Q: The target is a chemotaxis protein from an unclassified Campylobacter, possibly a single domain: MDNNLLQQNDEHIVRALEKINSAIKNFIDMSKDEPKFKEYYIELTSIGQEIFKLHEKFHSEFKELGDCKEKFYGKCDKTTLA

The starting nanobody is: QVQLQESGGGLVQAGGSLRLSCAASGRTFNLDVMGWYRQAPGKERELVATISRGGSIKYADSVRGRFTIARDNAKNTVYLQMNSLNPEDTAVYYCNAEFRDRIFDVEDDYWGQGTQVTVSS

The predicted pose of the binder on its target:
């Protein structure tokens, strides 16, 4: 197993979750003036939840990535790998 | 988005029974608390009963022992069995569902259009 590719993919998934969170917040703000944007942040929330579940599974299956107890935009501590 | 569709309202004699249903469609896996509120003419909307996804139930004191709320999570449907109806139960009954996510801190409510329940003496 190439640990470098595991770490790169973990960072890509975390960055995607961060971007989704930012878009959700923006759509919430937009929905204050235009209610149709509620559909977008509700749907993005649901999609983000599925990505978050996959991220948790990824960490549970590959101990090299550490124990990810922090919020999705924080990095998991690799020193928890024994 | 989430849509709520109520059914089961109508006219019934005092002492009678009705069963309300509310089916949720769309992004339903985020729905936690679902329930029923009612609004009588000239009064504010009040809670009737709620049920969480995990089965935690709350009733208004005025309906305890007469109304039963139940939920089918597989069908995303909540039911209100209303027994021993009296004229004071006359109101428009509204289905409510709470959308909740703790990963992204999103909270919102969905409401049905309402269904009329009329209890004649």
């Amino acid at each position: 197993m190439d640990n470098n590719l595991l770490q790169q993919n973990d960072e890509h998934i975390v960055r995607a979750l961060e971007k989704i969170n930012s878009a959700i917040k923006n759509f919430i703000d937009m929905s204050k003036d235009e209610p149709k944007f509620k559909e977008y942040y509700i749907e993005l929330t649901s999609i983000g939840q599925e990505i978050f579940k996959l991220h948790e599974k990824f960490h549970s299956e590959f101990k090299e990535l550490g124990d990810c107890k922090e919020k999705f935009y924080g990095k998991c501590d690799k020193t928890t790998l024994a | 988005q989430v849509q709520l569709q109520e059914s089961g309202g109508g006219l019934v004699q005092a002492g009678g029974s009705l069963r309300l249903s509310c089916a949720a469609s769309g992004r339903t896996f985020n729905l936690d608390v679902m329930g029923w509120y009612r609004q009588a003419p000239g009064k504010e909307r009040e809670l009737v009963a709620t049920i969480s996804r995990g089965g935690s139930i709350k009733y208004a004191d005025s309906v305890r022992g007469r109304f039963t709320i139940a939920r089918d999570n597989a069908k995303n449907t909540v039911y209100l069995q209303m027994n021993s109806l009296n004229p004071e139960d006359t109101a428009v009954y509204y289905c409510n569902a709470e959308f909740r996510d703790r990963i992204f801190d999103v909270e919102d409510d969905y409401w049905g259009q309402g269904t009329q329940v009329t209890v004649s003496s």

Where do they meet?

A: Mainly along the target helix spanning K38 to F52, with each chain numbered sequentially rather than by antibody convention. The binder's CDR3 supplies most contacts, helped by CDR1. All structures and outcomes here come from computational prediction, not from measurement.

Q: What do the binder substitutions F99Y, F104E and Y110F do?

A: They make a poorer predicted binder, with no reliable pose. Binder F104 originally nestles among target I20, N21, I24, T45, G48 and F72. A charge probably suits this largely nonpolar pocket badly, though the substitutions aren't separated.

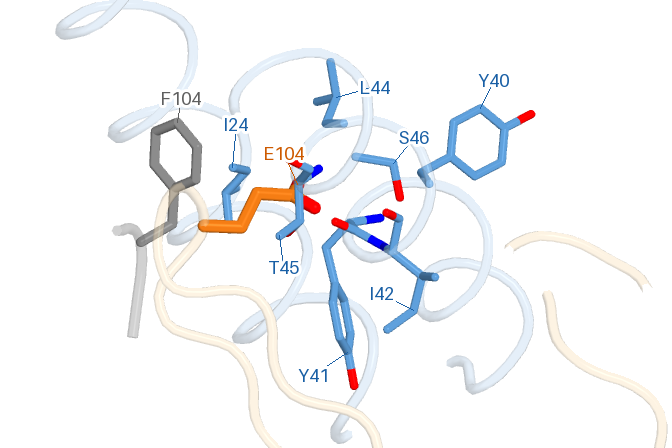
F104E overlaid on the earlier pose near target I24, Y41 and T45, with the old side chain gray, the new orange and target residues blue. Each close-up shows one of several predicted models, with close polar atoms joined by dashes; a bond that most other predictions lack is treated as absent in the text.

Q: How about F29M, F104V and D108L?

A: This candidate is a poorer predicted binder than the start, and its placement is uncertain. Valine may underfill the pocket, while leucine cannot reproduce binder D108's salt bridge to target K38 or hydrogen bond to Y41.

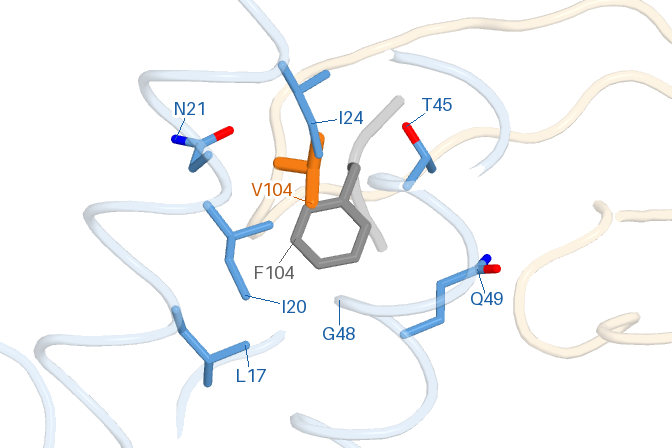
F104V beside target I20, I24 and T45.

Q: And F104G with D108E?

A: The pair gives a poorer predicted binder. No dependable pose emerges, but glutamate keeps the charge whereas glycine removes the whole pocket-filling side chain, making F104G the likelier cause.

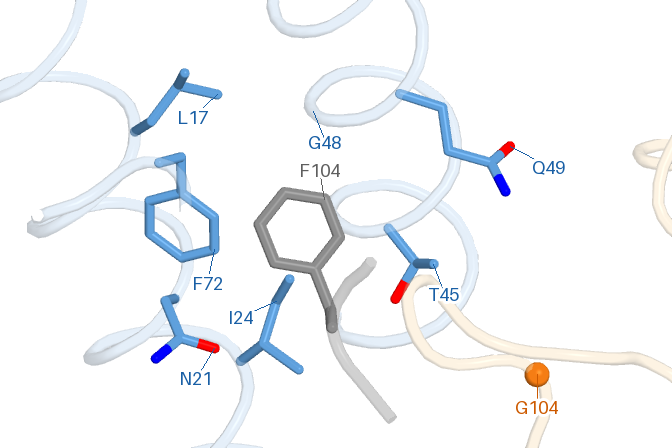
F104G overlaid on the earlier pose near target I24, G48 and F72.

Q: What about F99R, I103M and F104M?

A: A poorer predicted binder results, its geometry unresolved. Binder F99 originally rests against target I42 and T45, and binder I103 against target Q49 and F52. More flexible replacements may hold these surfaces less well.

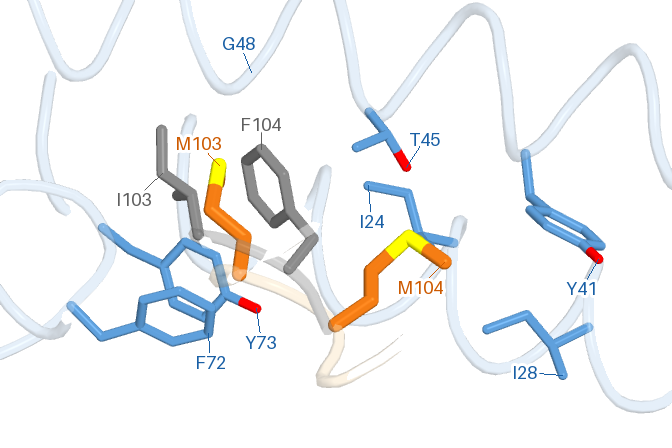
F104M and I103M near target I24, T45 and F72.

Q: What follows from F29Y, F104Y and D108Y?

A: They yield a poorer predicted binder that cannot be placed confidently. The acid facing target K38 is gone, and the pocket may not accommodate an added hydroxyl.

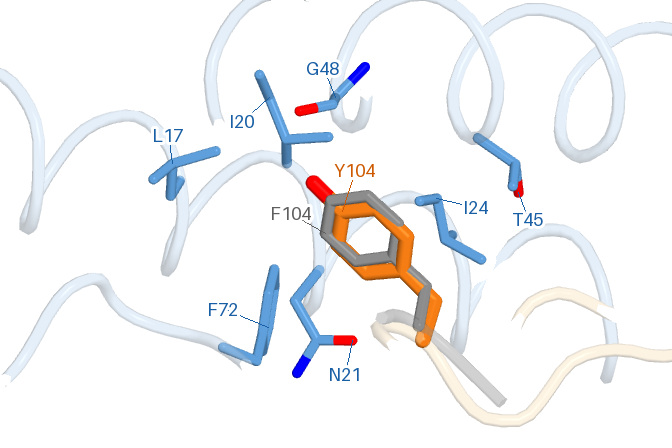
F104Y among target I20, N21 and I24.

Q: And F99I, R100K and I103S?

A: This is a poorer predicted binder despite retaining F104. Its pose is uncertain, but binder R100 only grazes target Q49 beforehand, so reduced nonpolar packing at 99 and 103 seems the likelier explanation.

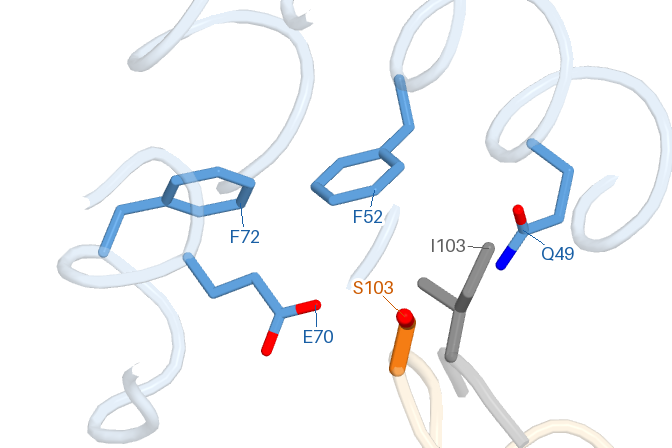
I103S near target Q49, F52 and F72.

Q: How do D101E, I103A and D109R fare?

A: They produce a poorer predicted binder without a trustworthy pose. Alanine may lose the packing against target F52, and lengthening binder D101 may disturb its hydrogen bond to target Q49.

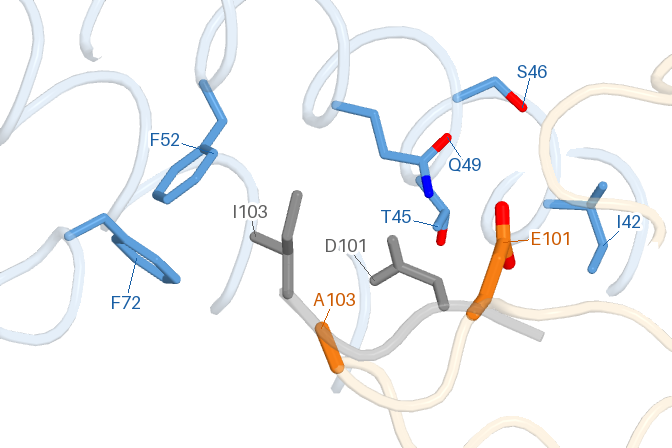
I103A and D101E overlaid on the earlier pose near target T45, Q49 and F52.

Q: What about R27K with F104L?

A: That candidate is a poorer predicted binder, with no settled placement. Binder R27 originally lies against target E43 and S46. Both substitutions preserve general chemistry, suggesting that shape matters too.

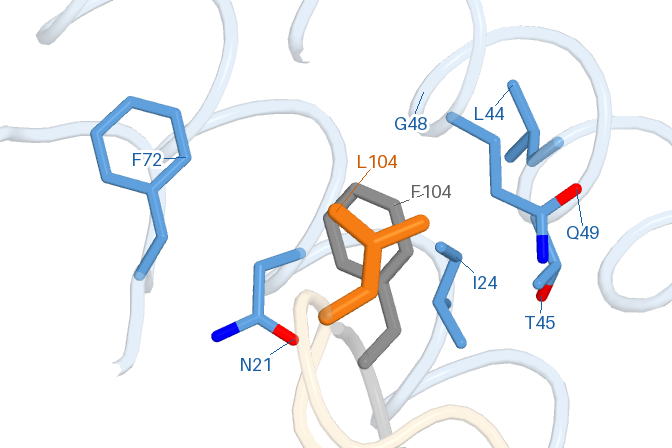
F104L beside target I24, T45 and F72.

Q: And F29S, F99Y and D108E?

A: Together they make a better predicted binder, which replaces the start as the working design. Binder Y99 keeps its packing and adds hydrogen bonds to target S46 and the I42 backbone, plausibly the main benefit. Binder E108 retains target K38 and Y41 while reaching I42. Binder position 29 stays peripheral, and D109 loses its backbone hydrogen bond to target K38.

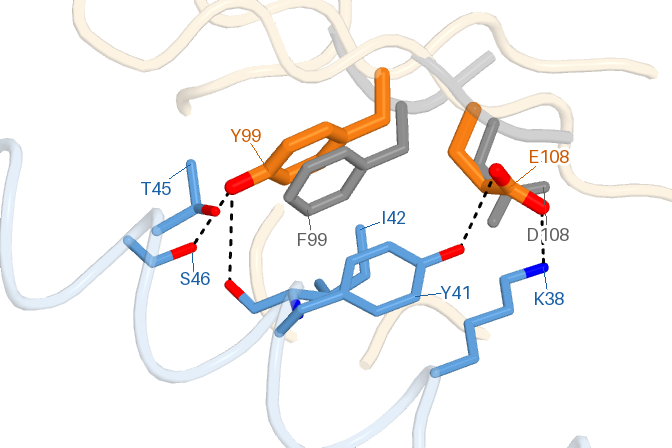
D108E and F99Y with target K38, Y41, I42 and S46.

Q: What does N30Q do?

A: It gives a poorer predicted binder than the working design. Binder N30 hydrogen-bonds to target Q49; the longer amide may fit badly here, but there is no reliable pose to confirm that.

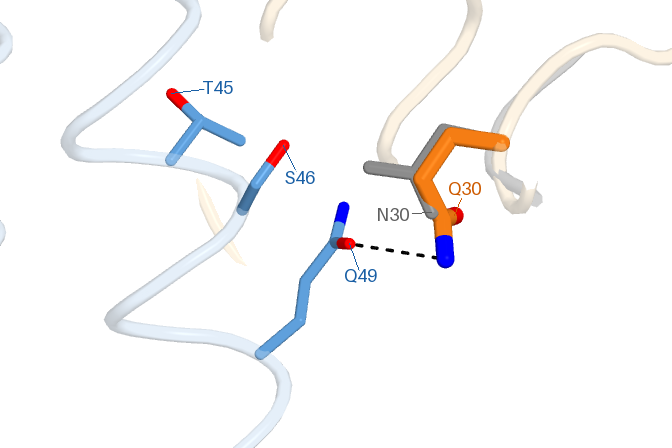
N30Q near target T45, S46 and Q49.

Q: And I103V?

A: Predicted binding is essentially unchanged, so I103 stays. Valine keeps target F52 and trades Q49 for F72, while binder Y99 gains a hydrogen bond to the target S46 backbone. A smaller branched side chain apparently suffices.

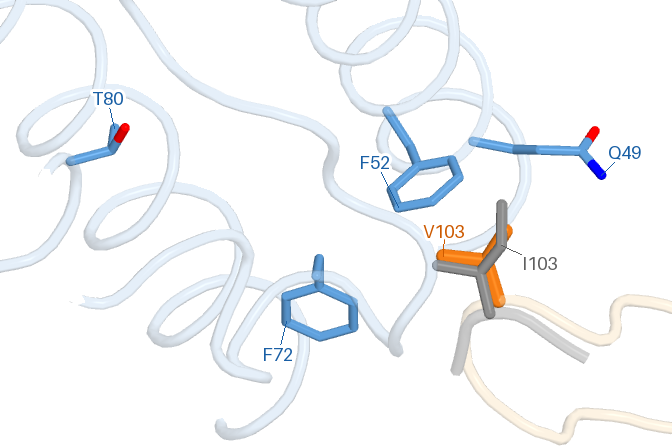
I103V beside target Q49, F52 and F72.

Q: How about Y110F?

A: This one is a better predicted binder and becomes the working design. The ring still lies against target K38 and now meets I42, a nonpolar neighbor that may favor losing the hydroxyl. Binder D109 also regains its backbone hydrogen bond to target K38.

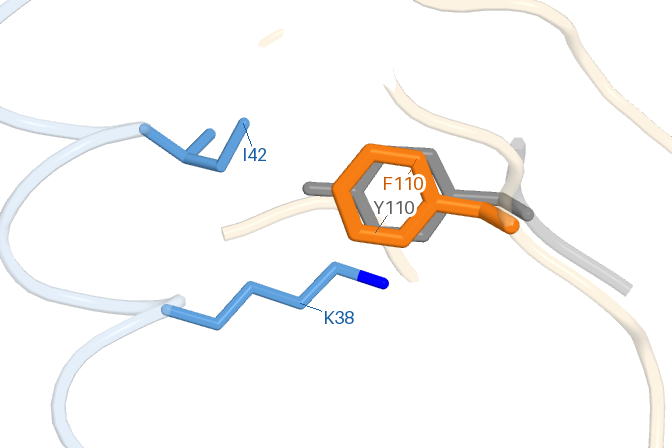
Y110F with target K38 and I42.

Q: What happens with D101N and F104L?

A: The result is a far poorer predicted binder, lacking a credible pose. Binder position 101, previously against target T45, loses its charge, and leucine probably fills the pocket less fully than phenylalanine.

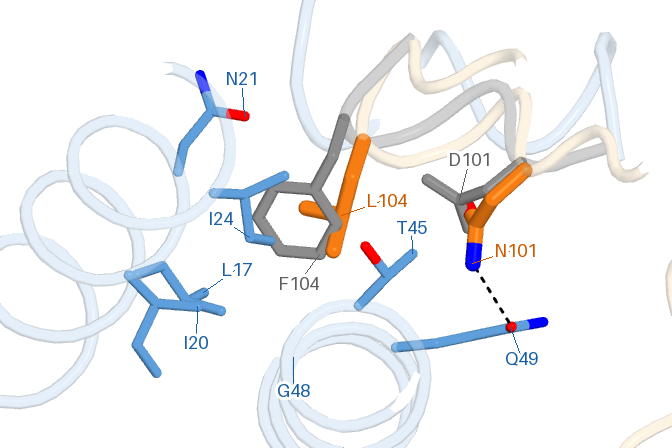
F104L and D101N near target I24, T45 and Q49.

Q: And I103F, E108I and F110Y?

A: These also make a far poorer predicted binder, of uncertain geometry. Isoleucine cannot form the polar links to target K38 and Y41, F110Y undoes a gain, and a ring at 103 may crowd target F52.

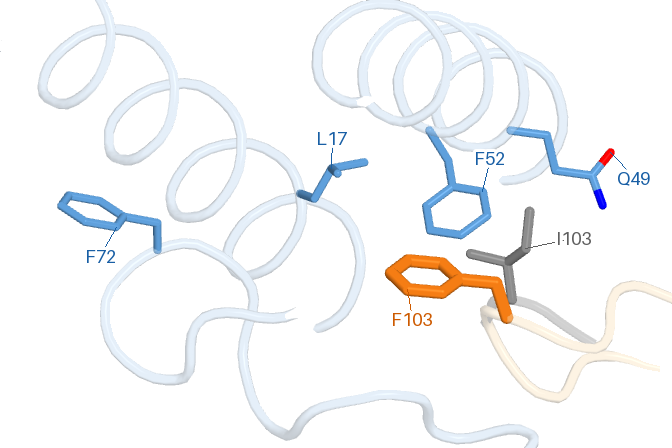
I103F near target Q49, F52 and F72.

Q: What about D101S with E108D?

A: A better predicted binder emerges, and both substitutions carry forward. Binder S101 exchanges packing against target T45 for a hydrogen bond to Q49, while binder N30 loses its own bond there. Binder D108 keeps target K38 and Y41 but gives up I42. The small hydroxyl may drive the gain, though it isn't tested alone.

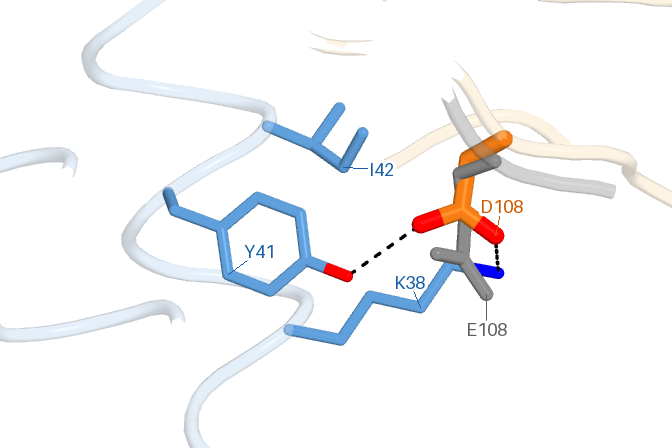
E108D beside target K38, Y41 and I42.

Q: How do I103M and V106I fare?

A: They give a poorer predicted binder. Binder M103 swaps target F72 for L17, and binder I106 swaps target Y41 for I28. Despite added CDR1 contacts, binder Y99 loses its hydrogen bonds to the target backbone and its packing against T45, suggesting that the loop sits less well.

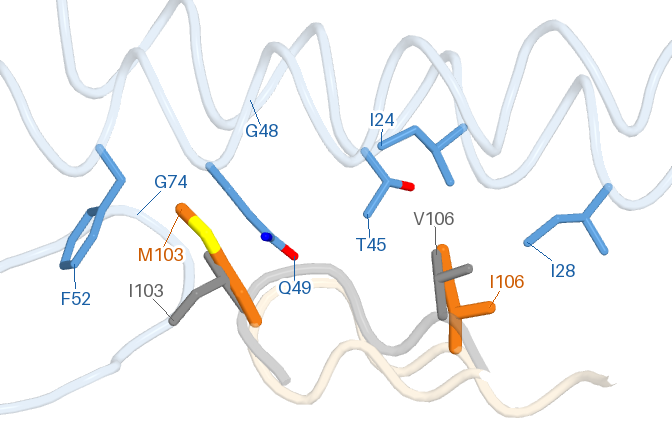
I103M and V106I near target I28, T45 and F52.

Q: And N30Q with D109K?

A: This pair makes a better predicted binder, the new working design. Binder Q30 hydrogen-bonds to target Q49 and, with S101 and F104, packs around it, although binder I103 leaves target F72. Binder K109 keeps the backbone bond to target K38. Since N30Q alone is unfavorable earlier, its effect may depend on D109K or the intervening substitutions.

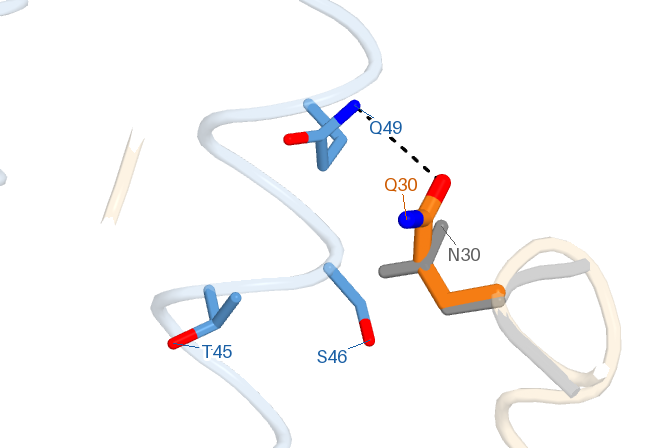
N30Q with target T45, S46 and Q49.

Q: What does R27M do?

A: It leaves a poorer predicted binder. Methionine still touches target E43 and S46 but cannot form arginine's salt bridge to E43, so charge probably matters. Binder Q30's hydrogen bond to target Q49 and binder D105's salt bridge to target K71 also vanish.

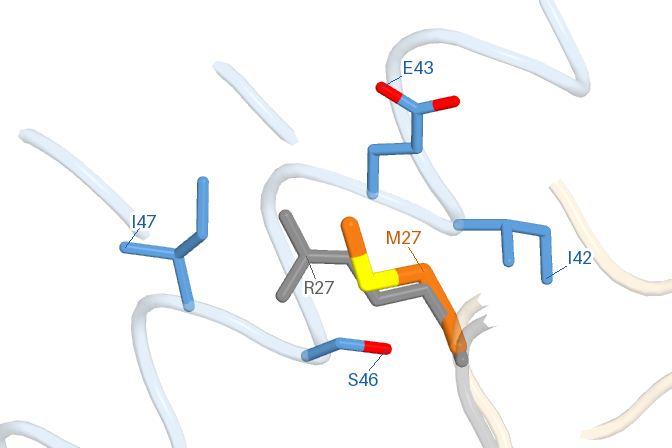
R27M beside target E43 and S46.

Q: And R27Y with V106D?

A: That candidate is a far poorer predicted binder and cannot be placed reliably. It removes the charge facing target E43 and puts an acid where valine packs against target Y41 and T45; either could be costly.

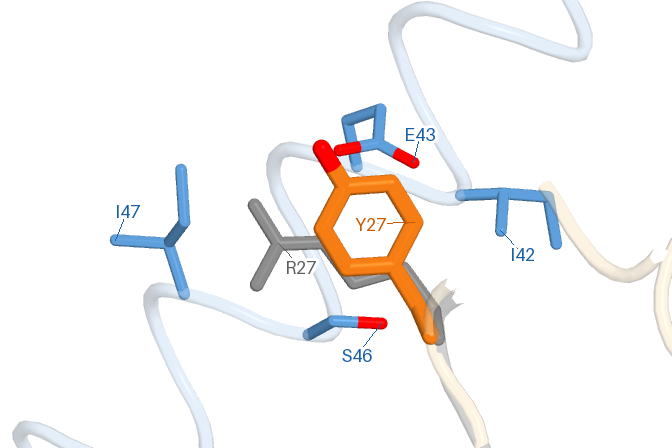
R27Y overlaid on the earlier pose near target E43 and S46.

Q: Which design is best overall?

A: The working design carrying F29S, N30Q, F99Y, D101S, D109K and Y110F, a far better predicted binder than the start, with a confidently modelled interface: QVQLQESGGGLVQAGGSLRLSCAASGRTSQLDVMGWYRQAPGKERELVATISRGGSIKYADSVRGRFTIARDNAKNTVYLQMNSLNPEDTAVYYCNAEYRSRIFDVEDKFWGQGTQVTVSS

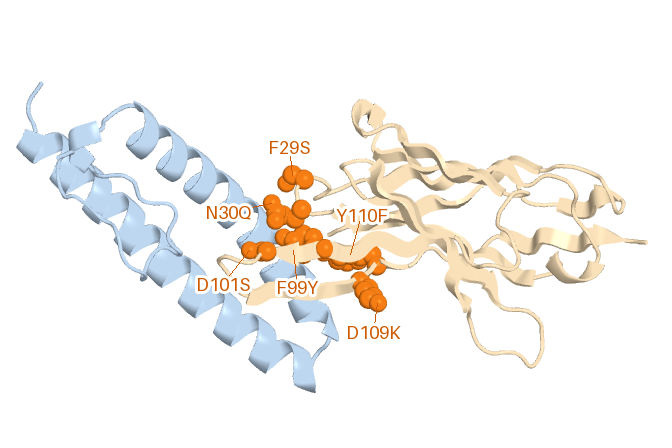
The final complex, with the target pale blue, the binder pale orange and side chains differing from the start as orange spheres.

Q: What does this target want from a binder?

A: The predictions favor a nonpolar core: binder F104 in the pocket around target I20, I24 and F72, flanked by isoleucine or valine at 103 and valine at 106. Beside target I42, they favor binder Y99, whose hydroxyl can hydrogen-bond, and F110, which does better without one.

Around that core, they favor binder R27 opposite target E43, an acid at 108 opposite target K38, and neutral polar groups at 30 and 101 around target Q49, though the choice at 30 appears context-dependent.

They disfavor removing those charges, enlarging or charging position 106, and replacing F104. Every candidate lacking that phenylalanine is a poorer predicted binder, but each carries other substitutions, so its importance remains an inference, as do the preferences at 106 and 108.